Designing a nanobody against the toxin RelE

The site on RelE, a bacterial addiction module toxin, poses a mixed chemical problem. Its helices and strands place greasy and aromatic side chains close to charged ones, most of them positive. A binder must cover nonpolar surface while compensating any charged group that it takes away from water.

Target sequence: MLKIEKGTKYAVVYTKAFLRDFRRLDKSDRYDLQKLHTIIQQLADGEILDASPRHHRLHGDMQGFFECHIQGDWLLVYERREKELILVAQRTGTHSALFG

Starting nanobody (VHH): QVQLQESGGGLVQAGGSLRLSCAASGNPVENLIMGWYRQAPGKEREFVAGILDDDIDYADSVKGRFTISRDNAKNTVYLQMNSLKPEDTAVYYCAARELFPPSNYWGQGTQVTVSS

Structure prediction before any mutation:
């Protein structure tokens, strides 16, 4: 896990799975990774994402996590642990790449 | 700011070996996506190898011949190139990516020339 503390309300933690997903998106060069950063920053600042990003609980292998849309079918799977004040970035990628 | 300094390039005969080094400063290499790219004359820069945490990836053209590794204590990443071919002739670049915000840093490049 990689932990980054940048003065946000939640410290951000990136899982090994997220880092592999990130590297895959980065290599494809079809994704604006700044958009992913902006969403992670908003979540880490404690912003409650309004109705635009889909925010719902996941089930099965990802039970206890939430997802939100970065753009189109591009998702961020995350968990915000309120007691520890950490935001865990669990997975990112298209729905088919993550669930398919 | 991340700064990268490459070394180890040179002229080598086909079938030979060469080890490239990339010394980083400004950020620990274990916190970066580190990689090697190459650019032959008249061609686009292409991915060669990358390392993030314990996840390693190679371009198909170099699998089994090249090995990327990381020495966190020296803040250095290596590319061991074996069984070199004339097609491997290129300028080799070390690259580092910071994750958030996404930022790219490149070394100056080191020439690798493989003669037959």
């Amino acid at each position: 896990m990689l932990k980054i503390e940048k003065g946000t309300k939640y410290a951000v933690v990136y899982t090994k799975a997220f880092l592999r997903d990130f590297r895959r998106l980065d290599k494809s060069d079809r994704y604006d990774l700044q958009k992913l950063h902006t969403i992670i920053q908003q979540l880490a600042d404690g912003e409650i994402l309004d109705a635009s990003p889909r925010h719902h609980r996941l089930h099965g292998d990802m039970q206890g996590f939430f997802e939100c849309h970065i753009q189109g079918d591009w998702l961020l799977v995350y968990e915000r642990r309120e007691k520890e004040l950490i935001l865990v970035a669990q997975r990112t990628g298209t729905h088919s790449a993550l669930f398919g | 700011q991340v700064q990268l300094q490459e070394s180890g390039g040179g002229l080598v005969q086909a079938g030979g070996s060469l080890r490239l080094s990339c010394a980083a400063s400004g950020n620990p290499v274990e916190n970066l996506i580190m990689g090697w790219y190459r650019q032959a004359p008249g061609k686009e820069r292409e991915f060669v190898a990358g390392i993030l945490d314990d996840d390693i990836d190679y371009a198909d053209s170099v699998k089994g011949r090249f090995t990327i590794s990381r020495d966190n204590a020296k803040n250095t990443v290596y590319l061991q190139m074996n069984s070199l071919k004339p097609e491997d002739t290129a300028v080799y670049y070390c690259a580092a990516r910071e994750l958030f915000p996404p930022s790219n840093y490149w070394g100056q490049g080191t020439q690798v020339t493989v003669s037959s």

The structures and outcomes described here are all computed, with each predicted complex judged at its interface, and none is measured. Numbering runs sequentially along each chain, without an antibody numbering scheme. Every mutation is in the binder, and each mutant is compared with the parent sequence, meaning the best design up to that point.

1. Q: What is the predicted net effect on binding when the parent sequence is altered to give p.Asn31Tyr? A: No clear net effect. In CDR1, the binder's Asn31 rests against target Leu2. Tyrosine offers a larger surface to that leucine, but the mutant cannot be placed reliably on the target, so its contacts are unknown and the tie is uncertain. The parent sequence stays.

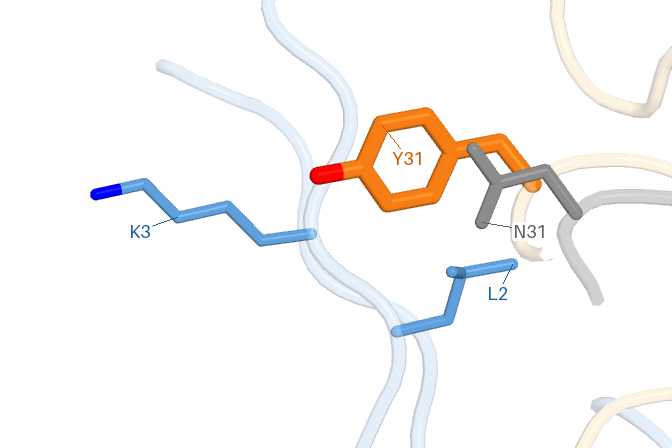
Close-up of p.Asn31Tyr with target Leu2 and Lys3, showing the old side chain in gray, the new one in orange and target residues in blue. Each close-up shows one of several predicted models, with close polar atoms joined by dashes; the text counts only contacts that most of the models share.

2. Q: True or false: with p.Phe100Trp, the binder is predicted to bind less well than the parent sequence. A: False; it is predicted to bind better. In CDR3, Phe100 lies against target Tyr14, Phe18, Phe22, His37 and Ile40, with a backbone hydrogen bond to Lys6. Tryptophan trades these for contacts with target Ile4, Lys6, Val12, His37 and Gln41, while binder Leu99 picks up target Tyr14. The larger ring probably spans the space between strands and helix more fully. This mutant becomes the parent sequence.

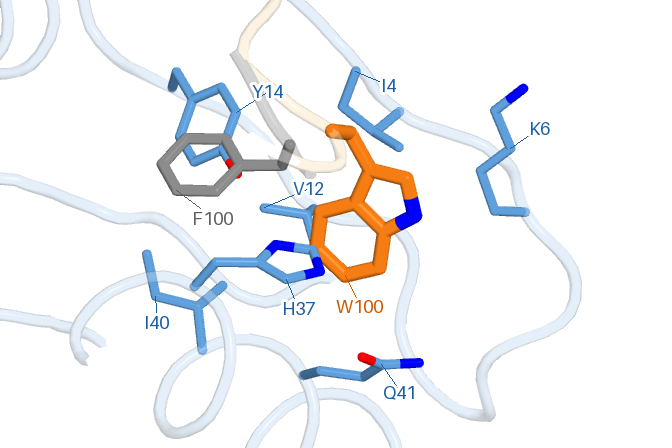
The p.Phe100Trp mutation with target Ile4, Lys6, Val12, Tyr14, His37, Ile40 and Gln41.

3. Q: Is the p.Asp55Tyr mutant predicted to be worse at binding than the parent sequence? A: Yes, far worse. The binder's Asp55, in CDR2, touches target Arg20 and engages target Arg23 through both a salt bridge and a backbone hydrogen bond. The mutant has no dependable modelled position. Replacing a compact anion with a bulky neutral ring plausibly leaves these arginines poorly compensated, and the mutation is dropped.

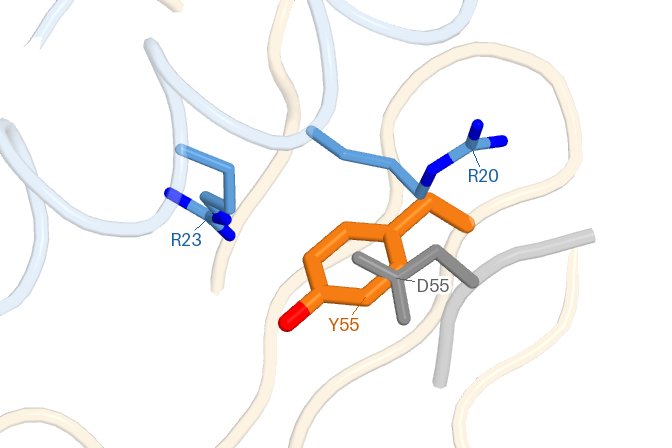
The p.Asp55Tyr mutation with target Arg20 and Arg23.

4. Q: What net effect on binding is expected from p.Arg97Val? A: A net loss. The binder's Arg97, in CDR3, lies against target Phe22 and forms a salt bridge with target Asp26. Valine keeps the phenylalanine contact but has no charge to offer the aspartate, which likely explains the loss. Arginine is retained.

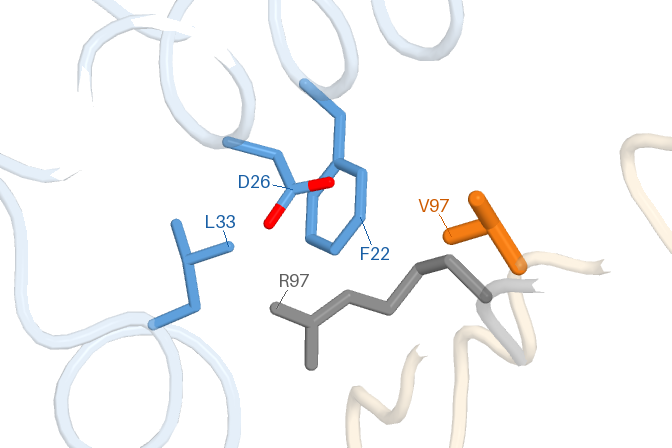
The p.Arg97Val mutation with target Phe22, Asp26 and Leu33.

5. Q: True or false: p.Leu52His weakens predicted binding. A: True, and by a large margin. In CDR2, the binder's Leu52 nestles against target Leu19 and Arg23. The mutant's placement is too uncertain to show new contacts, but a polar imidazole may be a poor match for a leucine and the hydrocarbon stem of an arginine. The parent sequence is unchanged.

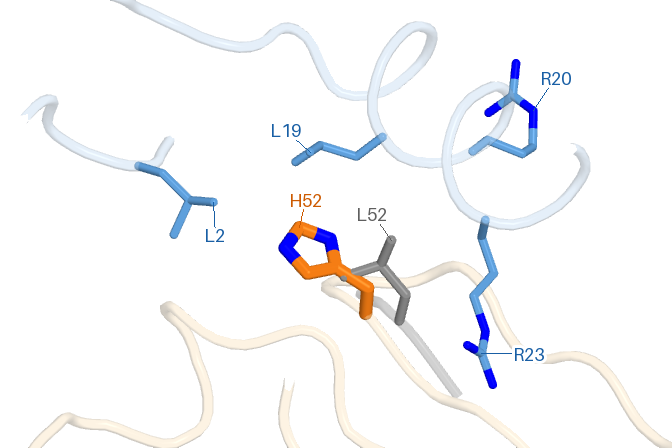
The p.Leu52His mutation with target Leu2, Leu19, Arg20 and Arg23.

6. Q: Is p.Leu99Val expected to bind worse than the parent sequence? A: Yes, worse. The binder's Leu99, in CDR3, touches target Tyr14 and Phe22, and valine adds target Phe18 and Leu19. Next door, however, binder Trp100 gains target Tyr14 while losing Ile4 and Lys6, and CDR2 contacts with target Arg20 rearrange. The shorter, branched side chain may reseat the loop at the tryptophan's expense, so touching more residues need not help. Leucine stays.

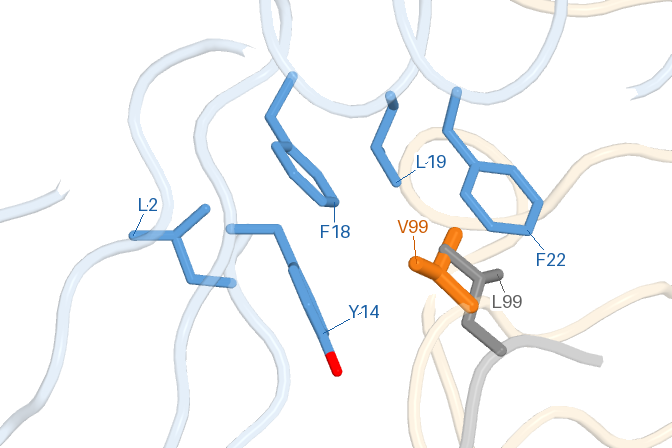
The p.Leu99Val mutation with target Leu2, Tyr14, Phe18, Leu19 and Phe22.

7. Q: What is the predicted net effect on binding of p.Ser103Tyr? A: A large net gain. The binder's Ser103, in CDR3, has no consistent contact with the target, and tyrosine only grazes target Gln34, too little to explain the result. Elsewhere, binder Arg97 gains close contact with target Asp26 and Leu33, and framework Arg45 forms a salt bridge with target Asp29, although binder Leu99 loses target Tyr14. The ring may act indirectly by steadying CDR3. The mutation joins p.Phe100Trp in the parent sequence.

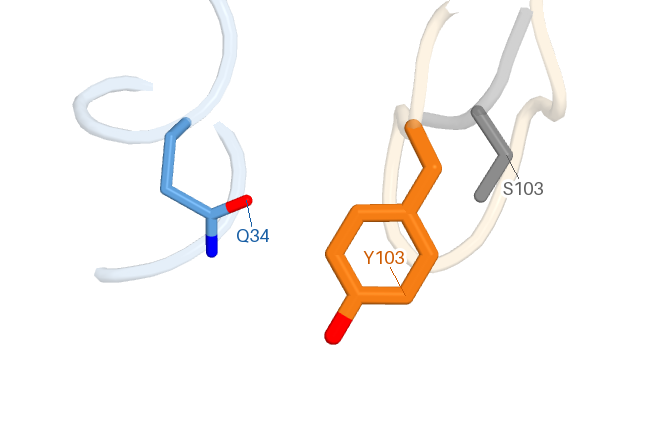
The p.Ser103Tyr mutation with target Gln34.

8. Q: True or false: added to this updated parent sequence, p.Asn31Tyr lowers predicted binding. A: True, it lowers it greatly. The binder's Asn31 now makes no lasting target contact, and the tyrosine mutant again has no trustworthy placement, so contacts do not explain the drop. The same mutation tied earlier, which suggests that an outcome depends on the background it is tested in. Asparagine is kept.

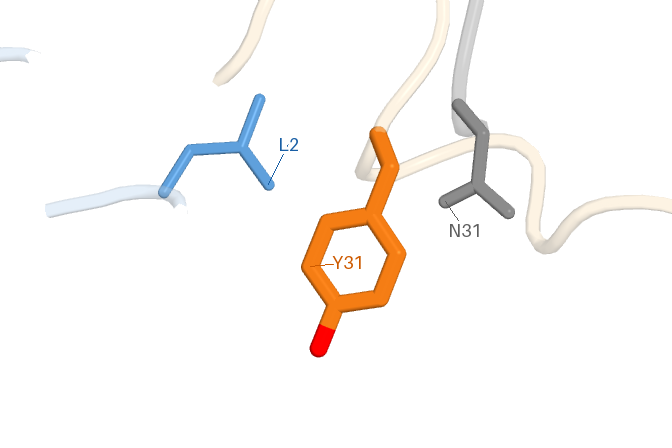
The p.Asn31Tyr mutation with target Leu2.

9. Q: Is the p.Asp53Ser mutant a worse binder than the parent sequence in the prediction? A: Yes, much worse. The binder's Asp53, in CDR2, forms a salt bridge with target Lys16. Serine is small and polar but neutral, and the mutant does not settle into a credible complex. With no bulk added, the missing negative charge is the likeliest cause. The mutation is discarded.

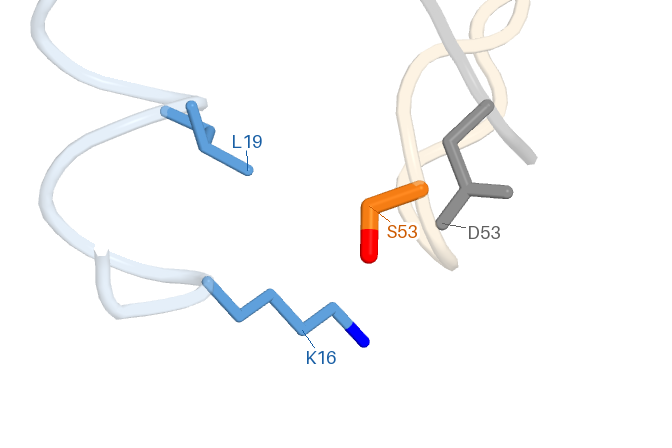
The p.Asp53Ser mutation with target Lys16 and Leu19.

10. Q: What net effect on binding is computed for the reversion p.Trp100Phe? A: A large net loss. Phenylalanine keeps the tryptophan's contacts with target Ile4, Lys6, His37, Ile40 and Gln41, but touches Tyr14 in place of Val12. Binder Arg97 also loses target Leu33. These modest changes only partly explain so large a drop, though the smaller ring presumably fills the space less snugly. Tryptophan remains.

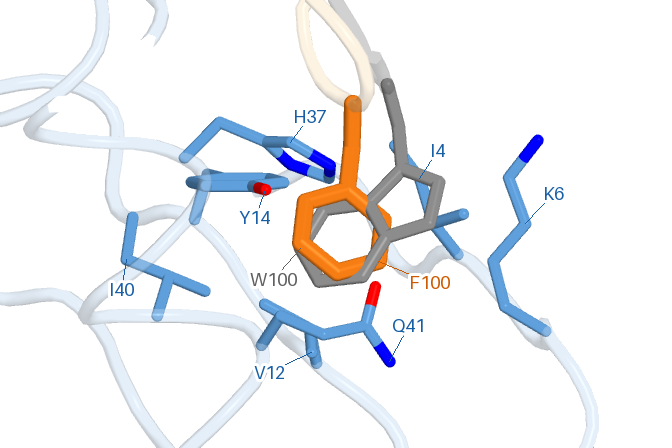
The p.Trp100Phe mutation with target Ile4, Lys6, Val12, Tyr14, His37, Ile40 and Gln41.

11. Q: True or false: with p.Pro102Lys, the binder is no longer expected to bind as well as the parent sequence. A: True; it is expected to bind far less well. The binder's Pro102, in CDR3, sits against target Leu33, Gln34 and His37. Lysine gives these up for a salt bridge with target Asp26. The binder shifts, and its framework residues Arg45 and Phe47 lose target Asp29 and Lys27, respectively. The new ion pair apparently cannot replace proline's fit and rigidity, and the mutation is not kept.

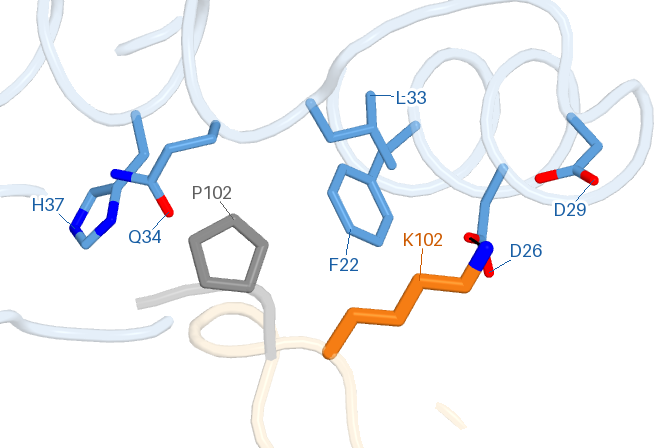
The p.Pro102Lys mutation with target Phe22, Asp26, Asp29, Leu33, Gln34 and His37.

12. Q: Is p.Trp100Leu predicted to bind worse than the parent sequence? A: Yes, far worse. Leucine still meets target His37 and Ile40, and gains Tyr14, Phe22 and a backbone hydrogen bond to Lys6. It no longer reaches target Ile4, Val12 or Gln41, and the salt bridge from binder Arg45 to target Asp29 goes too. Like phenylalanine, leucine misses target Val12, suggesting that hydrophobicity needs tryptophan's size and shape here. The parent sequence stands.

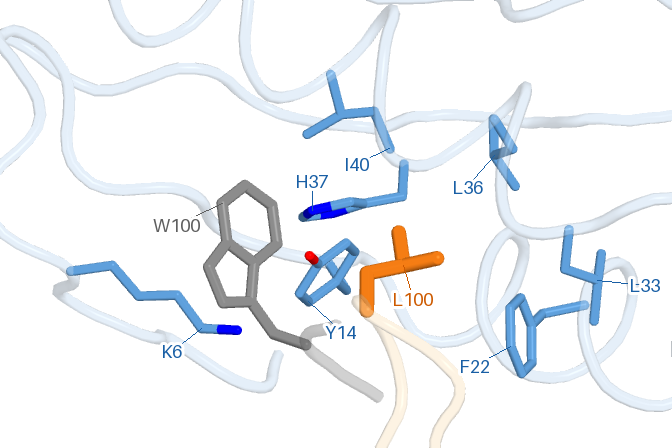
The p.Trp100Leu mutation with target Lys6, Tyr14, Phe22, Leu33, Leu36, His37 and Ile40.

13. Q: What is the predicted net effect on binding when the parent sequence acquires p.Ile33Leu? A: A net gain. The binder's Ile33, in CDR1, touches target Phe22 and Arg23, and leucine extends this to Asp26. Binder Leu52 and Asp57 also close in on target Arg23, and binder Asp53 replaces Leu99 against target Leu19. Moving the branch point outward seems to improve the fit along this helix, even though the bridge between binder Arg45 and target Asp29 is lost. The mutation is carried forward.

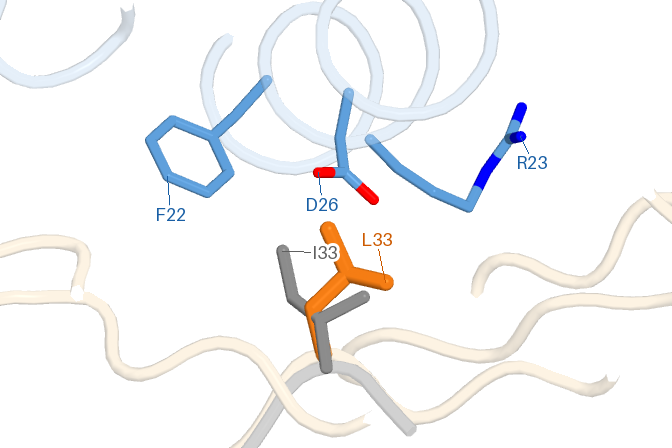
The p.Ile33Leu mutation with target Phe22, Arg23 and Asp26.

14. Q: True or false: p.Asp57Trp reduces modelled binding. A: True, and sharply. The binder's Asp57, in CDR2, lies against target Arg23 and forms salt bridges with both it and target Lys27. No reliable arrangement emerges for the mutant. Tryptophan can stack against cations, but here it probably cannot replace a carboxylate shared between them, and its bulk may interfere. Aspartate is retained.

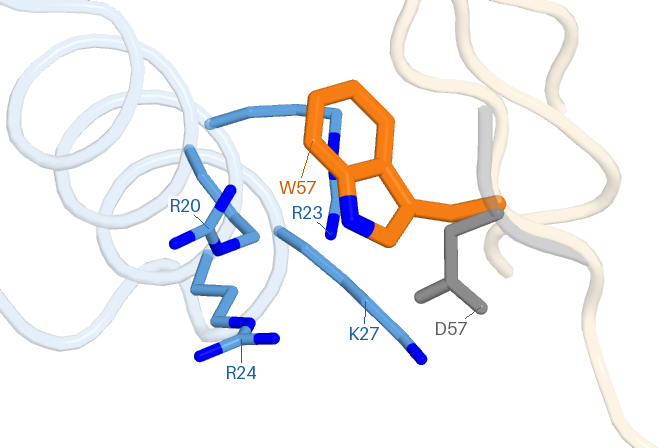
The p.Asp57Trp mutant laid onto the parent sequence's pose, with target Arg20, Arg23, Arg24 and Lys27.

15. Q: Is the p.Pro102Ser mutant expected to be worse at binding than the parent sequence? A: Yes, much worse. Serine keeps proline's contact with target Leu33 but loses Gln34 and His37. Binder Trp100 gains target Thr8 and a backbone hydrogen bond to Lys6 while losing Ile40, and binder Asp53 loses its bridge to target Lys16. Since both a long and a short replacement fare badly, proline's ring likely supplies shape and backbone restraint together. Proline stays.

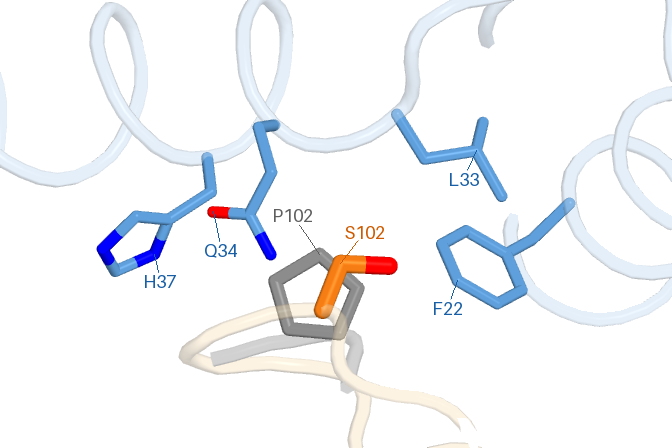
The p.Pro102Ser mutation with target Phe22, Leu33, Gln34 and His37.

16. Q: What net effect on binding is predicted for p.Arg97Thr? A: A net loss. The binder's Arg97 lies along target Phe22, Asp26 and Leu33 and forms a salt bridge with the aspartate. Threonine loses target Leu33 and offers Asp26 a hydrogen bond instead, as does binder Asn104. In CDR2, Asp55 gains a bridge to target Arg20, but Asp53 and Asp57 lose theirs to target Lys16 and Arg23, respectively. As with valine, a short neutral residue seems unable to replace arginine's reach and charge. The mutation is dropped.

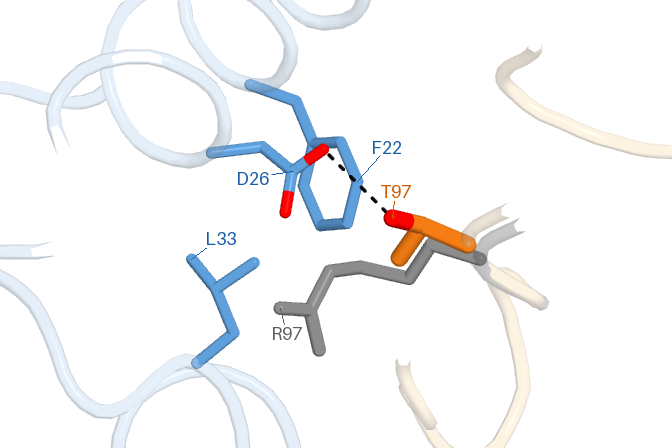
The p.Arg97Thr mutation with target Phe22, Asp26 and Leu33.

The best design overall is p.Ile33Leu + p.Phe100Trp + p.Ser103Tyr. It is predicted to bind far better than the starting nanobody, and its interface is modelled with confidence.

Final sequence: QVQLQESGGGLVQAGGSLRLSCAASGNPVENLLMGWYRQAPGKEREFVAGILDDDIDYADSVKGRFTISRDNAKNTVYLQMNSLKPEDTAVYYCAARELWPPYNYWGQGTQVTVSS

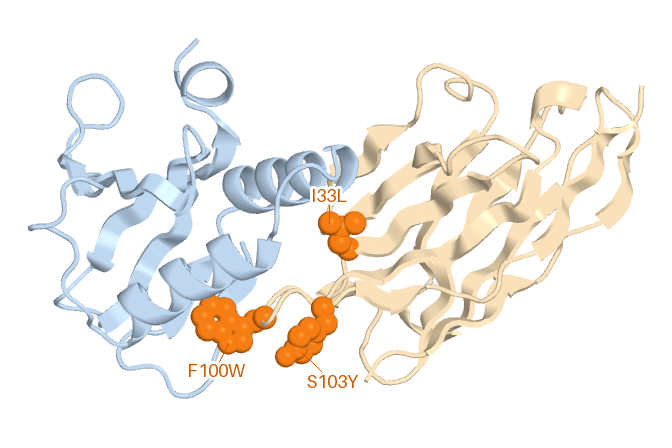
The whole final complex, with the target in pale blue, the binder in pale orange and side chains that differ from the start as orange spheres.

What does this target want from a binder? In CDR3, the predictions favor tryptophan at 100, spanning target Ile4, Lys6, Val12, His37, Ile40 and Gln41. They favor proline at 102 against target Leu33, Gln34 and His37, arginine at 97 to pair with target Asp26, and leucine over valine at 99 beside target Phe22. Tyrosine is preferred to serine at binder position 103, probably for indirect reasons.

Along the target's basic helix, the predictions favor aspartates at binder positions 53, 55 and 57, facing target Lys16, Arg23 and Lys27, with leucines at binder positions 33 and 52 covering the nonpolar surface of target Leu19, Phe22 and Arg23. Binder Phe47, Asp54 and Pro101 also touch the target, but their preferences are untested.

The predictions argue against neutralizing the tested charges, shrinking the binder's Trp100, replacing its Pro102, or putting histidine at its position 52. Tyrosine at binder position 31 brings no predicted benefit and can be very costly. They favor keeping the charge pairs of CDR2 and CDR3 intact and refining the shape of the nonpolar side chains around them.